The target is thiamine-phosphate synthase from Alphaproteobacteria.

Target sequence: MSVAKHTAALKPRERDAARSNPKAPPRLIMVTDRVRVPNVIGAINALPPDSAVLFRDYDLPNRLELGREIRDLCRRRKLRFIIAGHGRFAAQMRADGLHTPETGIQEARFWRQWRPKWFITVAAHSPAALWQAARAGADAALLSPVFSTNSHPDAKPLGALKFARIAFQAPLPIYAFGGINQHTLIRLTGVPICGIAAVSAFSSV

Starting nanobody, numbered sequentially along the chain: QLQLVESGGGLVQAGGSMRLSCAASRNLNDFEVGWHRQAPGKQRELVAKIDSGETHYADSVKGRFTISRDNTKNTVYLQMNSLKVEDTAVYYCAALHLEDFKIYWGQGTQVTVSS

The predicted pose of the binder on its target:
């Protein structure tokens, strides 16, 4: 069963239904990486409905042009288009939301309030970072790395048990990110996450 | 480039009123403008903003605070009524440019509400 099928079977966290956010968080976030997934358009076309695309590729000379192409495709596919980095760029791109690194907490707080319709996420690598993201009013955090990944071979993964402990105590919705594929996702059964974020699990062709 | 200078802060008794002003160095027609505040030990929060005549207020200030702008004077106001000790903070004027989305901040003005 593909990551997309497993993700669709996840139960949404009960607190997501009680929040003032008018839309439920997407269950699946594809994080772009032009080196690992050069055919980004093909990968987006394979996403299930109500997914989100998180456009990360920070240092492209044609970032604006590629971003517009991805945005237009997301609009046609009814997918959320999220910009990683600065909210100014997300606003310029007319994105549906913003993703910030841990160091971007003040940016997330500002845009949470200034753009109440945006979906705003923050990267997190610890329980302390999750609490900071919650205090900033982020809609969710991407907690990583859950499992080992070729992208960051030197990083120590949390592992399924530690990730689960953190998730049960999390003060906001979280996505599992890092080393997520059809084989590792099964290890997260029963863990209270709102969804999955991944780079390569969506590139089947 | 835009410069923002806040004024009107100071000491006021609880239940009192105060009006903050934010003078801009140029017209604000191309900007969304608003007020933020930061209480000691707290995170900066949006208090009010105004965009093309539409206003938005934090729940904690609805019914007590009013944001307005005077485009002929390049000035944004925050009228604060029924002040509470919890309103004690540094208040910052902010403007978001609608064409390039740069954000401009004032240096802040202190508001202290005594019981």
């Amino acid at each position: 069963m593909s990551v997309a099928k497993h993700t669709a079977a996840l139960k949404p966290r009960e607190r997501d239904a009680a929040r003032s956010n008018p839309k439920a968080p997407p269950r699946l976030i594809m994080v772009t990486d032009r080196v690992r997934v050069p055919n980004v358009i093909g990968a987006i076309n394979a996403l299930p409905p109500d997914s989100a695309v998180l456009f990360r590729d920070y240092d492209l000379p044609n970032r604006l042009e590629l971003g517009r192409e991805i945005r237009d495709l997301c609009r046609r596919r009814k997918l959320r288009f999220i910009i990683a980095g600065h909210g100014r760029f997300a606003a310029q791109m007319r994105a549906d939301g913003l993703h910030t690194p841990e160091t971007g907490i003040q940016e997330a707080r500002f845009w949470r309030q200034w753009r109440p319709k945006w979906f705003i996420t923050v990267a997190a690598h610890s329980p302390a970072a999750l609490w900071q993201a919650a205090r900033a009013g982020a809609d969710a955090a991407l907690l990583s790395p859950v499992f080992s990944t070729n992208s960051h071979p030197d990083a120590k993964p949390l592992g399924a048990l530690k990730f689960a402990r953190i998730a049960f105590q999390a003060p906001l919705p979280i996505y599992a990110f890092g080393g997520i594929n059809q084989h590792t996702l099964i290890r997260l059964t029963g863990v209270p996450i709102c969804g999955i974020a991944a780079v390569s699990a969506f590139s089947s062709v | 480039q835009l410069q923002l200078v806040e004024s009107g802060g100071g000491l006021v008794q609880a239940g009192g009123s105060m009006r903050l002003s934010c003078a801009a160095s140029r017209n604000l027609n191309d900007f969304e403008v608003g007020w933020h505040r930061q209480a000691p030990g707290k995170q900066r929060e949006l208090v009010a903003k105004i965009d093309s005549g539409e206003t938005h207020y934090a729940d904690s200030v609805k019914g007590r605070f009013t944001i307005s702008r005077d485009n002929t004077k390049n000035t944004v106001y925050l009228q604060m009524n029924s002040l509470k000790v919890e309103d004690t903070a540094v208040y910052y004027c902010a403007a978001l440019h609608l064409e390039d989305f740069k954000i401009y901040w004032g240096q802040g003005t202190q508001v202290t509400v005594s019981s």

All structures and binding effects described here are computed rather than measured.

The first variant carries Phe101Ala in the binder's CDR3 loop, where the phenylalanine rests against Arg88, Ala91 and Gln92 of a target helix. As a result of this mutation, predicted affinity toward the target falls. The variant cannot be placed on the target with confidence, so its contacts are unknown. In the starting loop, the ring may give support that a methyl group cannot replace, and Phe101 stays.

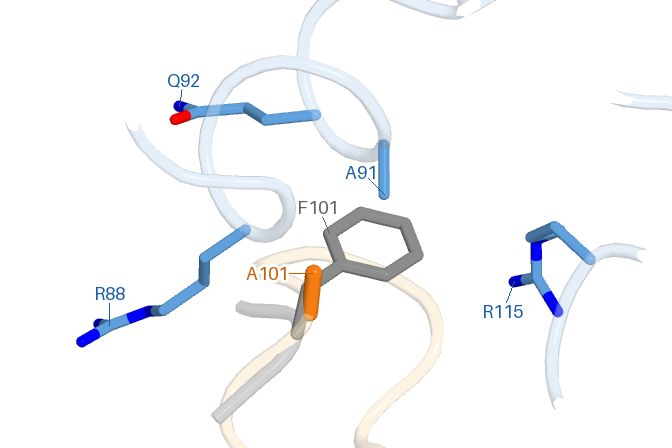
Phe101Ala, with the old side chain in gray, the new one in orange, and target Arg88, Ala91, Gln92 and Arg115 in blue. Each close-up shows one of several predicted models, with close polar atoms joined by dashes; the discussion ignores those that don't recur across predictions.

Asp100Trp alters the neighboring binder residue, whose backbone forms a hydrogen bond to target Arg88. The computed result reads as a probable loss in affinity relative to the starting design. No reliable complex emerges, and the mutation is dropped. A backbone bond needs no particular side chain, so the cause may instead be the bulk of the indole or the removal of a negative charge near the arginine.

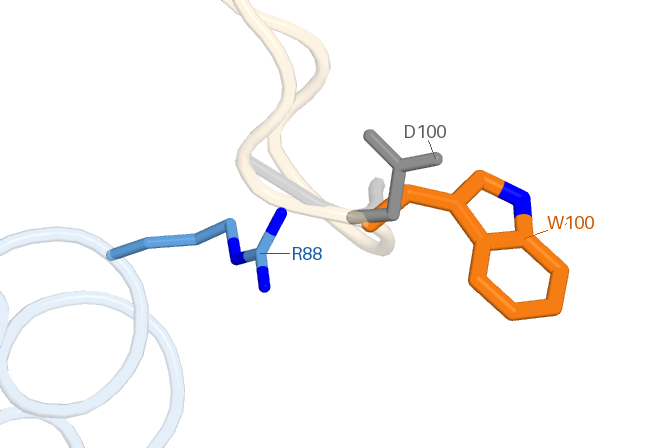
Asp100Trp beside target Arg88.

Leu96Phe replaces a CDR3 leucine that lies against target Trp111 and Trp114. Carrying this mutation, the binder is predicted to bind far better than the starting design. The phenylalanine keeps both tryptophan contacts and also reaches target Ala91, although the backbone bond from binder Asp100 to target Arg88 disappears. A larger, flat ring probably fills this aromatic, nonpolar surface more completely than leucine does. The variant becomes the best design so far.

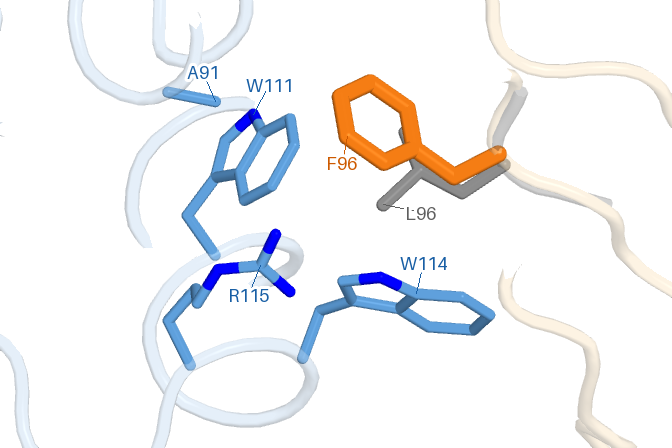
Leu96Phe with target Ala91, Trp111, Trp114 and Arg115.

Val33Ile + Gly34Asp + Phe96Lys changes two CDR1 residues that only graze target Trp114, together with the ring that contacts target Ala91, Trp111 and Trp114. Relative to the best design so far, modelled binding deteriorates sharply. The variant has no dependable pose and is discarded. Burying charged groups against tryptophans would carry a cost in lost hydration, which is a plausible cause, but the three mutations cannot be judged separately.

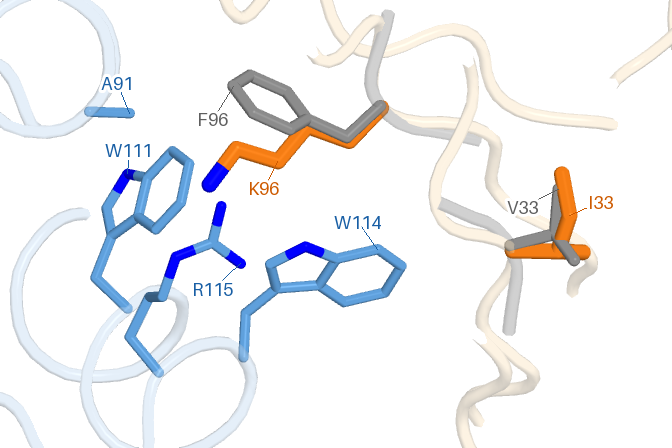
Phe96Lys and Val33Ile, laid onto the earlier design's pose, with target Ala91, Trp111, Trp114 and Arg115.

Phe101Tyr adds a hydroxyl to a binder ring that now touches target Ala91 and Gln92. For this binder, the mutation is predicted to be roughly neutral. The tyrosine retains the contact with Gln92 but not with Ala91, which suggests that this part of the interface tolerates a polar ring tip without profiting from it. Phenylalanine is retained.

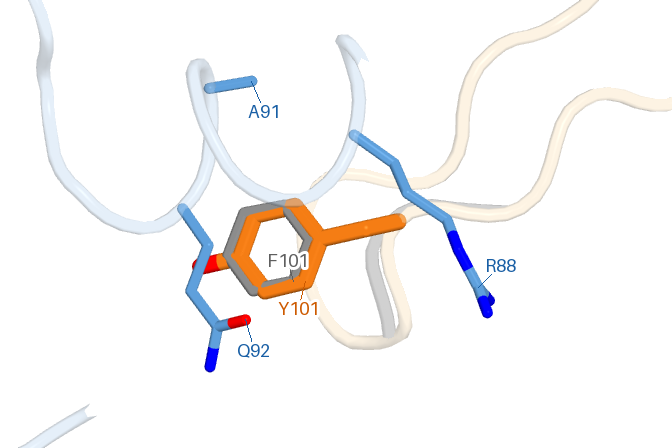
Phe101Tyr near target Arg88, Ala91 and Gln92.

Glu32Leu removes a CDR1 glutamate that lies against target Trp114, hydrogen-bonds to it, and forms a salt bridge with target Arg115. As a result, much of the predicted affinity is lost. No trustworthy arrangement of the two proteins is found. Leucine offers nonpolar surface but can make neither polar interaction with its side chain, so the carboxylate is probably what matters here, and Glu32 is kept.

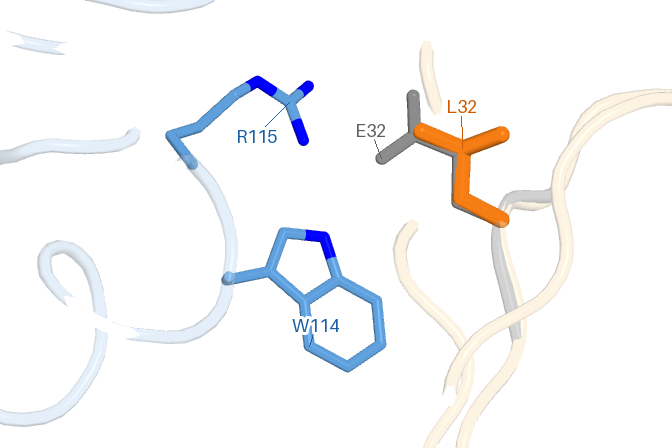
Glu32Leu, laid onto the earlier design's pose, with target Trp114 and Arg115.

Ile103Phe concerns a CDR3 isoleucine that sits against target Phe110. The prediction points to a gain in affinity. The new ring contacts target Trp111 and Trp114 as well as Phe110, and hydrogen bonds appear elsewhere, from binder Gln43 to target Gln106 and from the backbone of binder Phe101 to target Arg88. Phenylalanine seems to span an aromatic cluster of which the shorter, branched isoleucine reaches only the edge. This mutation joins Leu96Phe in the best design so far.

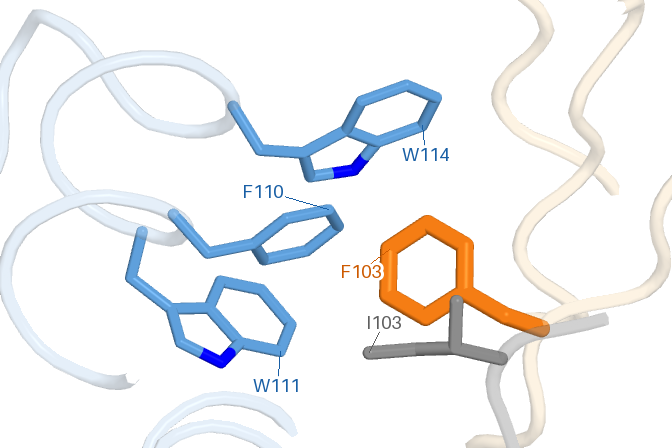
Ile103Phe with target Phe110, Trp111 and Trp114.

Phe103Tyr places a hydroxyl on that same ring, amid target Phe110, Trp111 and Trp114. With it, the binder is expected to bind far worse than the best design so far. The modelled complex is too uncertain to yield contacts. Since the two side chains differ only by the hydroxyl, that group probably lacks either room or a hydrogen-bonding partner in the cluster. Phe103 remains.

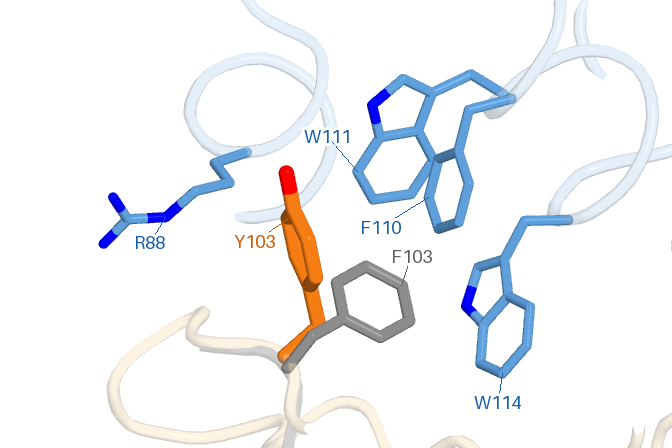
Phe103Tyr with target Arg88, Phe110, Trp111 and Trp114.

Phe96Arg + Phe101Trp + Lys102Ser rewrites three CDR3 positions. Binder Phe96 contacts target Ala91, Trp111 and Trp114; binder Phe101 touches target Ala91 and Gln92 and bonds through its backbone to target Arg88, which binder Lys102 only brushes. Against the best design so far, computed binding deteriorates greatly. The variant finds no convincing placement and is set aside. As with the earlier lysine, a charge at position 96 may disrupt nonpolar packing, though neither variant isolates that effect.

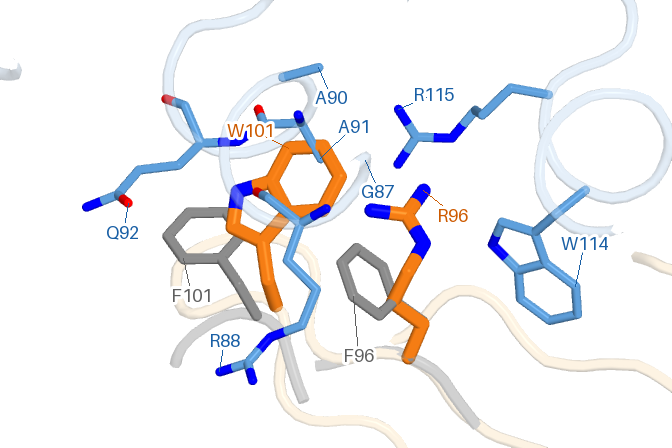
Phe101Trp and Phe96Arg, laid onto the earlier design's pose, with target Arg88, Ala91, Gln92 and Trp114.

Val33Leu lengthens a CDR1 side chain that makes only glancing contact with target Trp114. The mutation is predicted neither to help nor to hinder binding appreciably. Leucine is just as marginal a contact, which suggests that this side chain contributes little to the interface, and the change is not carried forward.

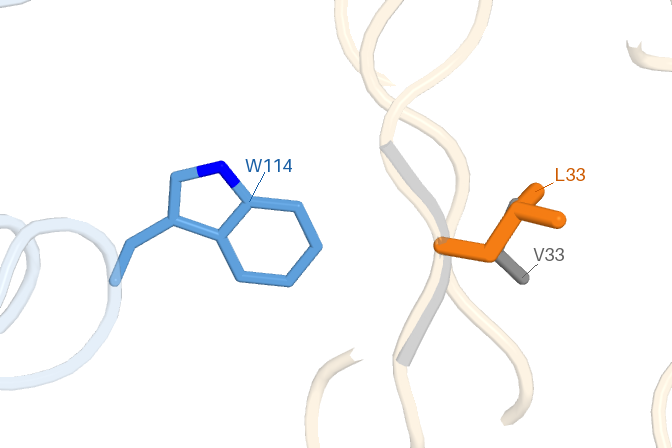
Val33Leu near target Trp114.

Phe101Leu returns to the binder residue that lies on target Ala91 and Gln92 and makes a backbone hydrogen bond to target Arg88. As a result of the exchange, computed affinity declines. Leucine keeps only the Gln92 contact. It may hold this stretch of the loop less favorably against the target helix than the ring does, so Phe101 is retained.

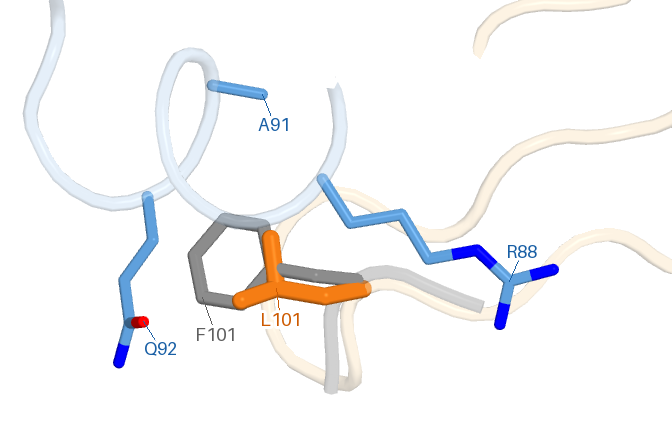
Phe101Leu with target Arg88, Ala91 and Gln92.

Gly53Thr + Asp100Glu + Phe101Ala combines a CDR2 mutation with two in CDR3. The glycine has no persistent contact with the target, the aspartate scarcely reaches target Arg88, and the phenylalanine engages target Arg88, Ala91 and Gln92 as before. The modelled outcome is a probable gain in affinity, and all three mutations enter the best design so far.

Binder Thr53 still makes no steady contact and Glu100 only skims target Gln92, but Ala101 settles against target Arg88, Phe89 and Gln92. In addition, binder Phe96 now reaches target Arg88, and binder Leu98 meets target Ala91 and Gln92. The loop appears to reseat, with Leu98 taking over surface that the ring had covered. Phe101Ala alone is unfavorable in the starting design, so its effect probably depends on the accompanying mutations or on the phenylalanines since installed at 96 and 103; no single mutation can be credited.

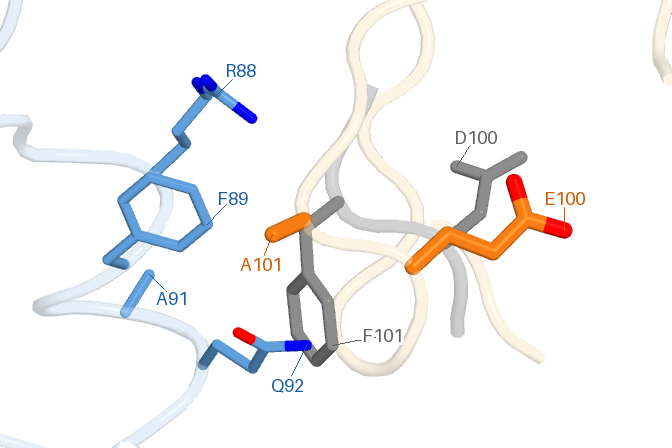
Phe101Ala and Asp100Glu with target Arg88, Phe89, Ala91 and Gln92.

Gly34Ala adds a methyl group to a CDR1 glycine that hardly contacts target Trp114. Carrying it, the binder is predicted to bind much like the best design so far. The alanine does rest on Trp114, but binder His36 loses its contact with target Phe110. The gain and the loss may cancel, and glycine is kept.

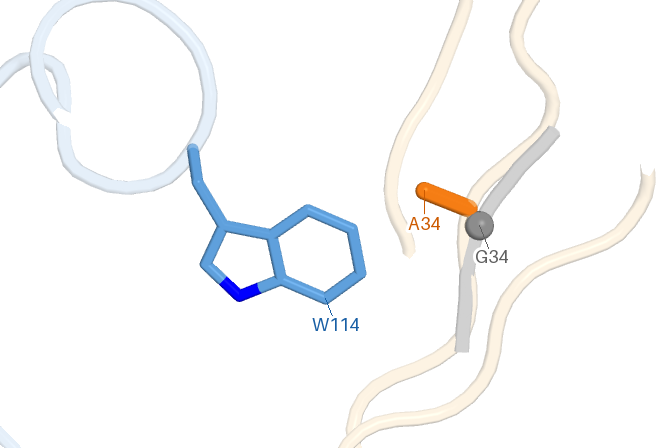
Gly34Ala beside target Trp114.

Gly34Ile puts a larger, branched side chain at the same position on the fringe of target Trp114. Relative to the best design so far, predicted binding deteriorates severely. Isoleucine contacts Trp114 and binder Phe103 gains target Arg88, but binder His36 parts from target Phe110, and binder Gln43 loses its hydrogen bonds to target Gln106 and Arg109. The space seems to admit a methyl group, whereas isoleucine may act as a wedge that lifts the framework from the target. The mutation is rejected.

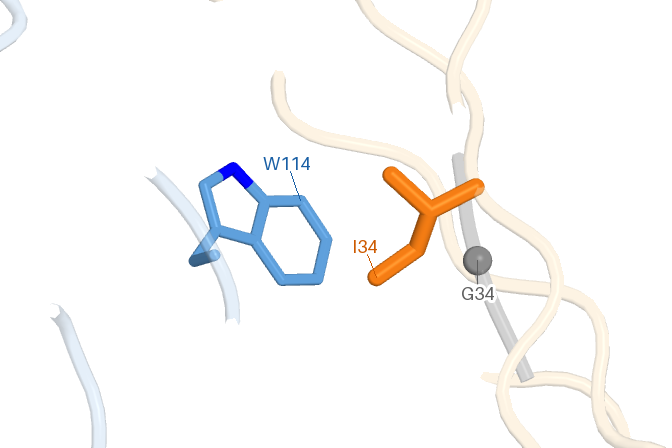
Gly34Ile beside target Trp114.

His56Tyr exchanges a CDR2 ring that lies against Pro116 in a target loop. For this binder, the mutation is computed to make no real difference to binding. Tyrosine contacts the same proline, presumably because either flat ring can cover it, and histidine stays.

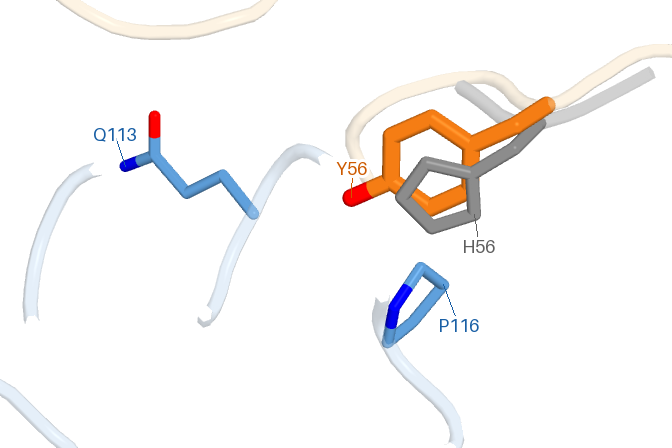
His56Tyr with target Gln113 and Pro116.

The best design overall carries Gly53Thr + Leu96Phe + Asp100Glu + Phe101Ala + Ile103Phe. It is predicted to bind far better than the starting nanobody, and its interface is modelled with confidence.

Final sequence: QLQLVESGGGLVQAGGSMRLSCAASRNLNDFEVGWHRQAPGKQRELVAKIDSTETHYADSVKGRFTISRDNTKNTVYLQMNSLKVEDTAVYYCAAFHLEEAKFYWGQGTQVTVSS

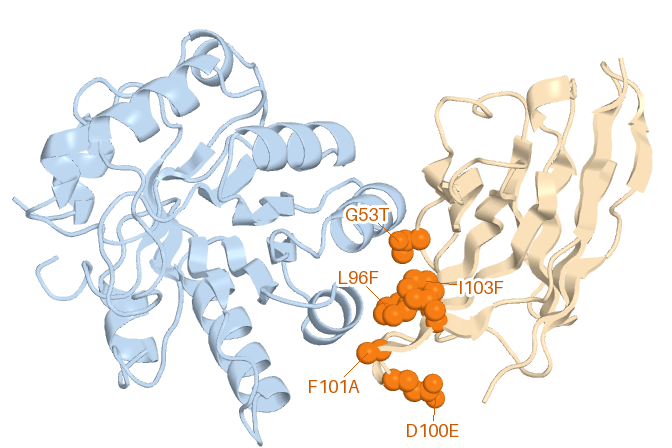
The whole final complex, with the target in pale blue, the binder in pale orange, and the side chains that differ from the start as orange spheres.

The predictions favor, above all, a binder that covers the target's aromatic cluster of Phe110, Trp111 and Trp114 with nonpolar rings. Phenylalanine at binder positions 96 and 103 outperforms the original aliphatic residues, while framework His36, Leu46 and Trp105, which are never varied, complete the packing. Polar contacts surround this core. Binder Glu32, paired with target Trp114 and Arg115, is strongly preferred to leucine. The final model also has hydrogen bonds from binder Gln43 to target Gln106 and Arg109 and from binder Lys49 to the backbone of target Trp114, along with salt bridges from binder Glu54 and Glu99 to target Lys117 and Arg68, respectively, although their individual contributions are untested.

Along the target helix from Arg88 to Gln92, the preferred side chain depends on context: phenylalanine or tyrosine serves at binder position 101 in the earlier loop, whereas alanine serves in the final one, alongside Leu98. Binder position 34 is best kept as small as glycine or alanine, and positions 33 and 56 accept conservative changes without benefit. The predictions argue against a hydroxyl on the ring at 103, a bulky residue at 34, tryptophan at 100, leucine at 101 and loss of the carboxylate at 32, and, less certainly because it is never tested alone, against a positive charge at 96.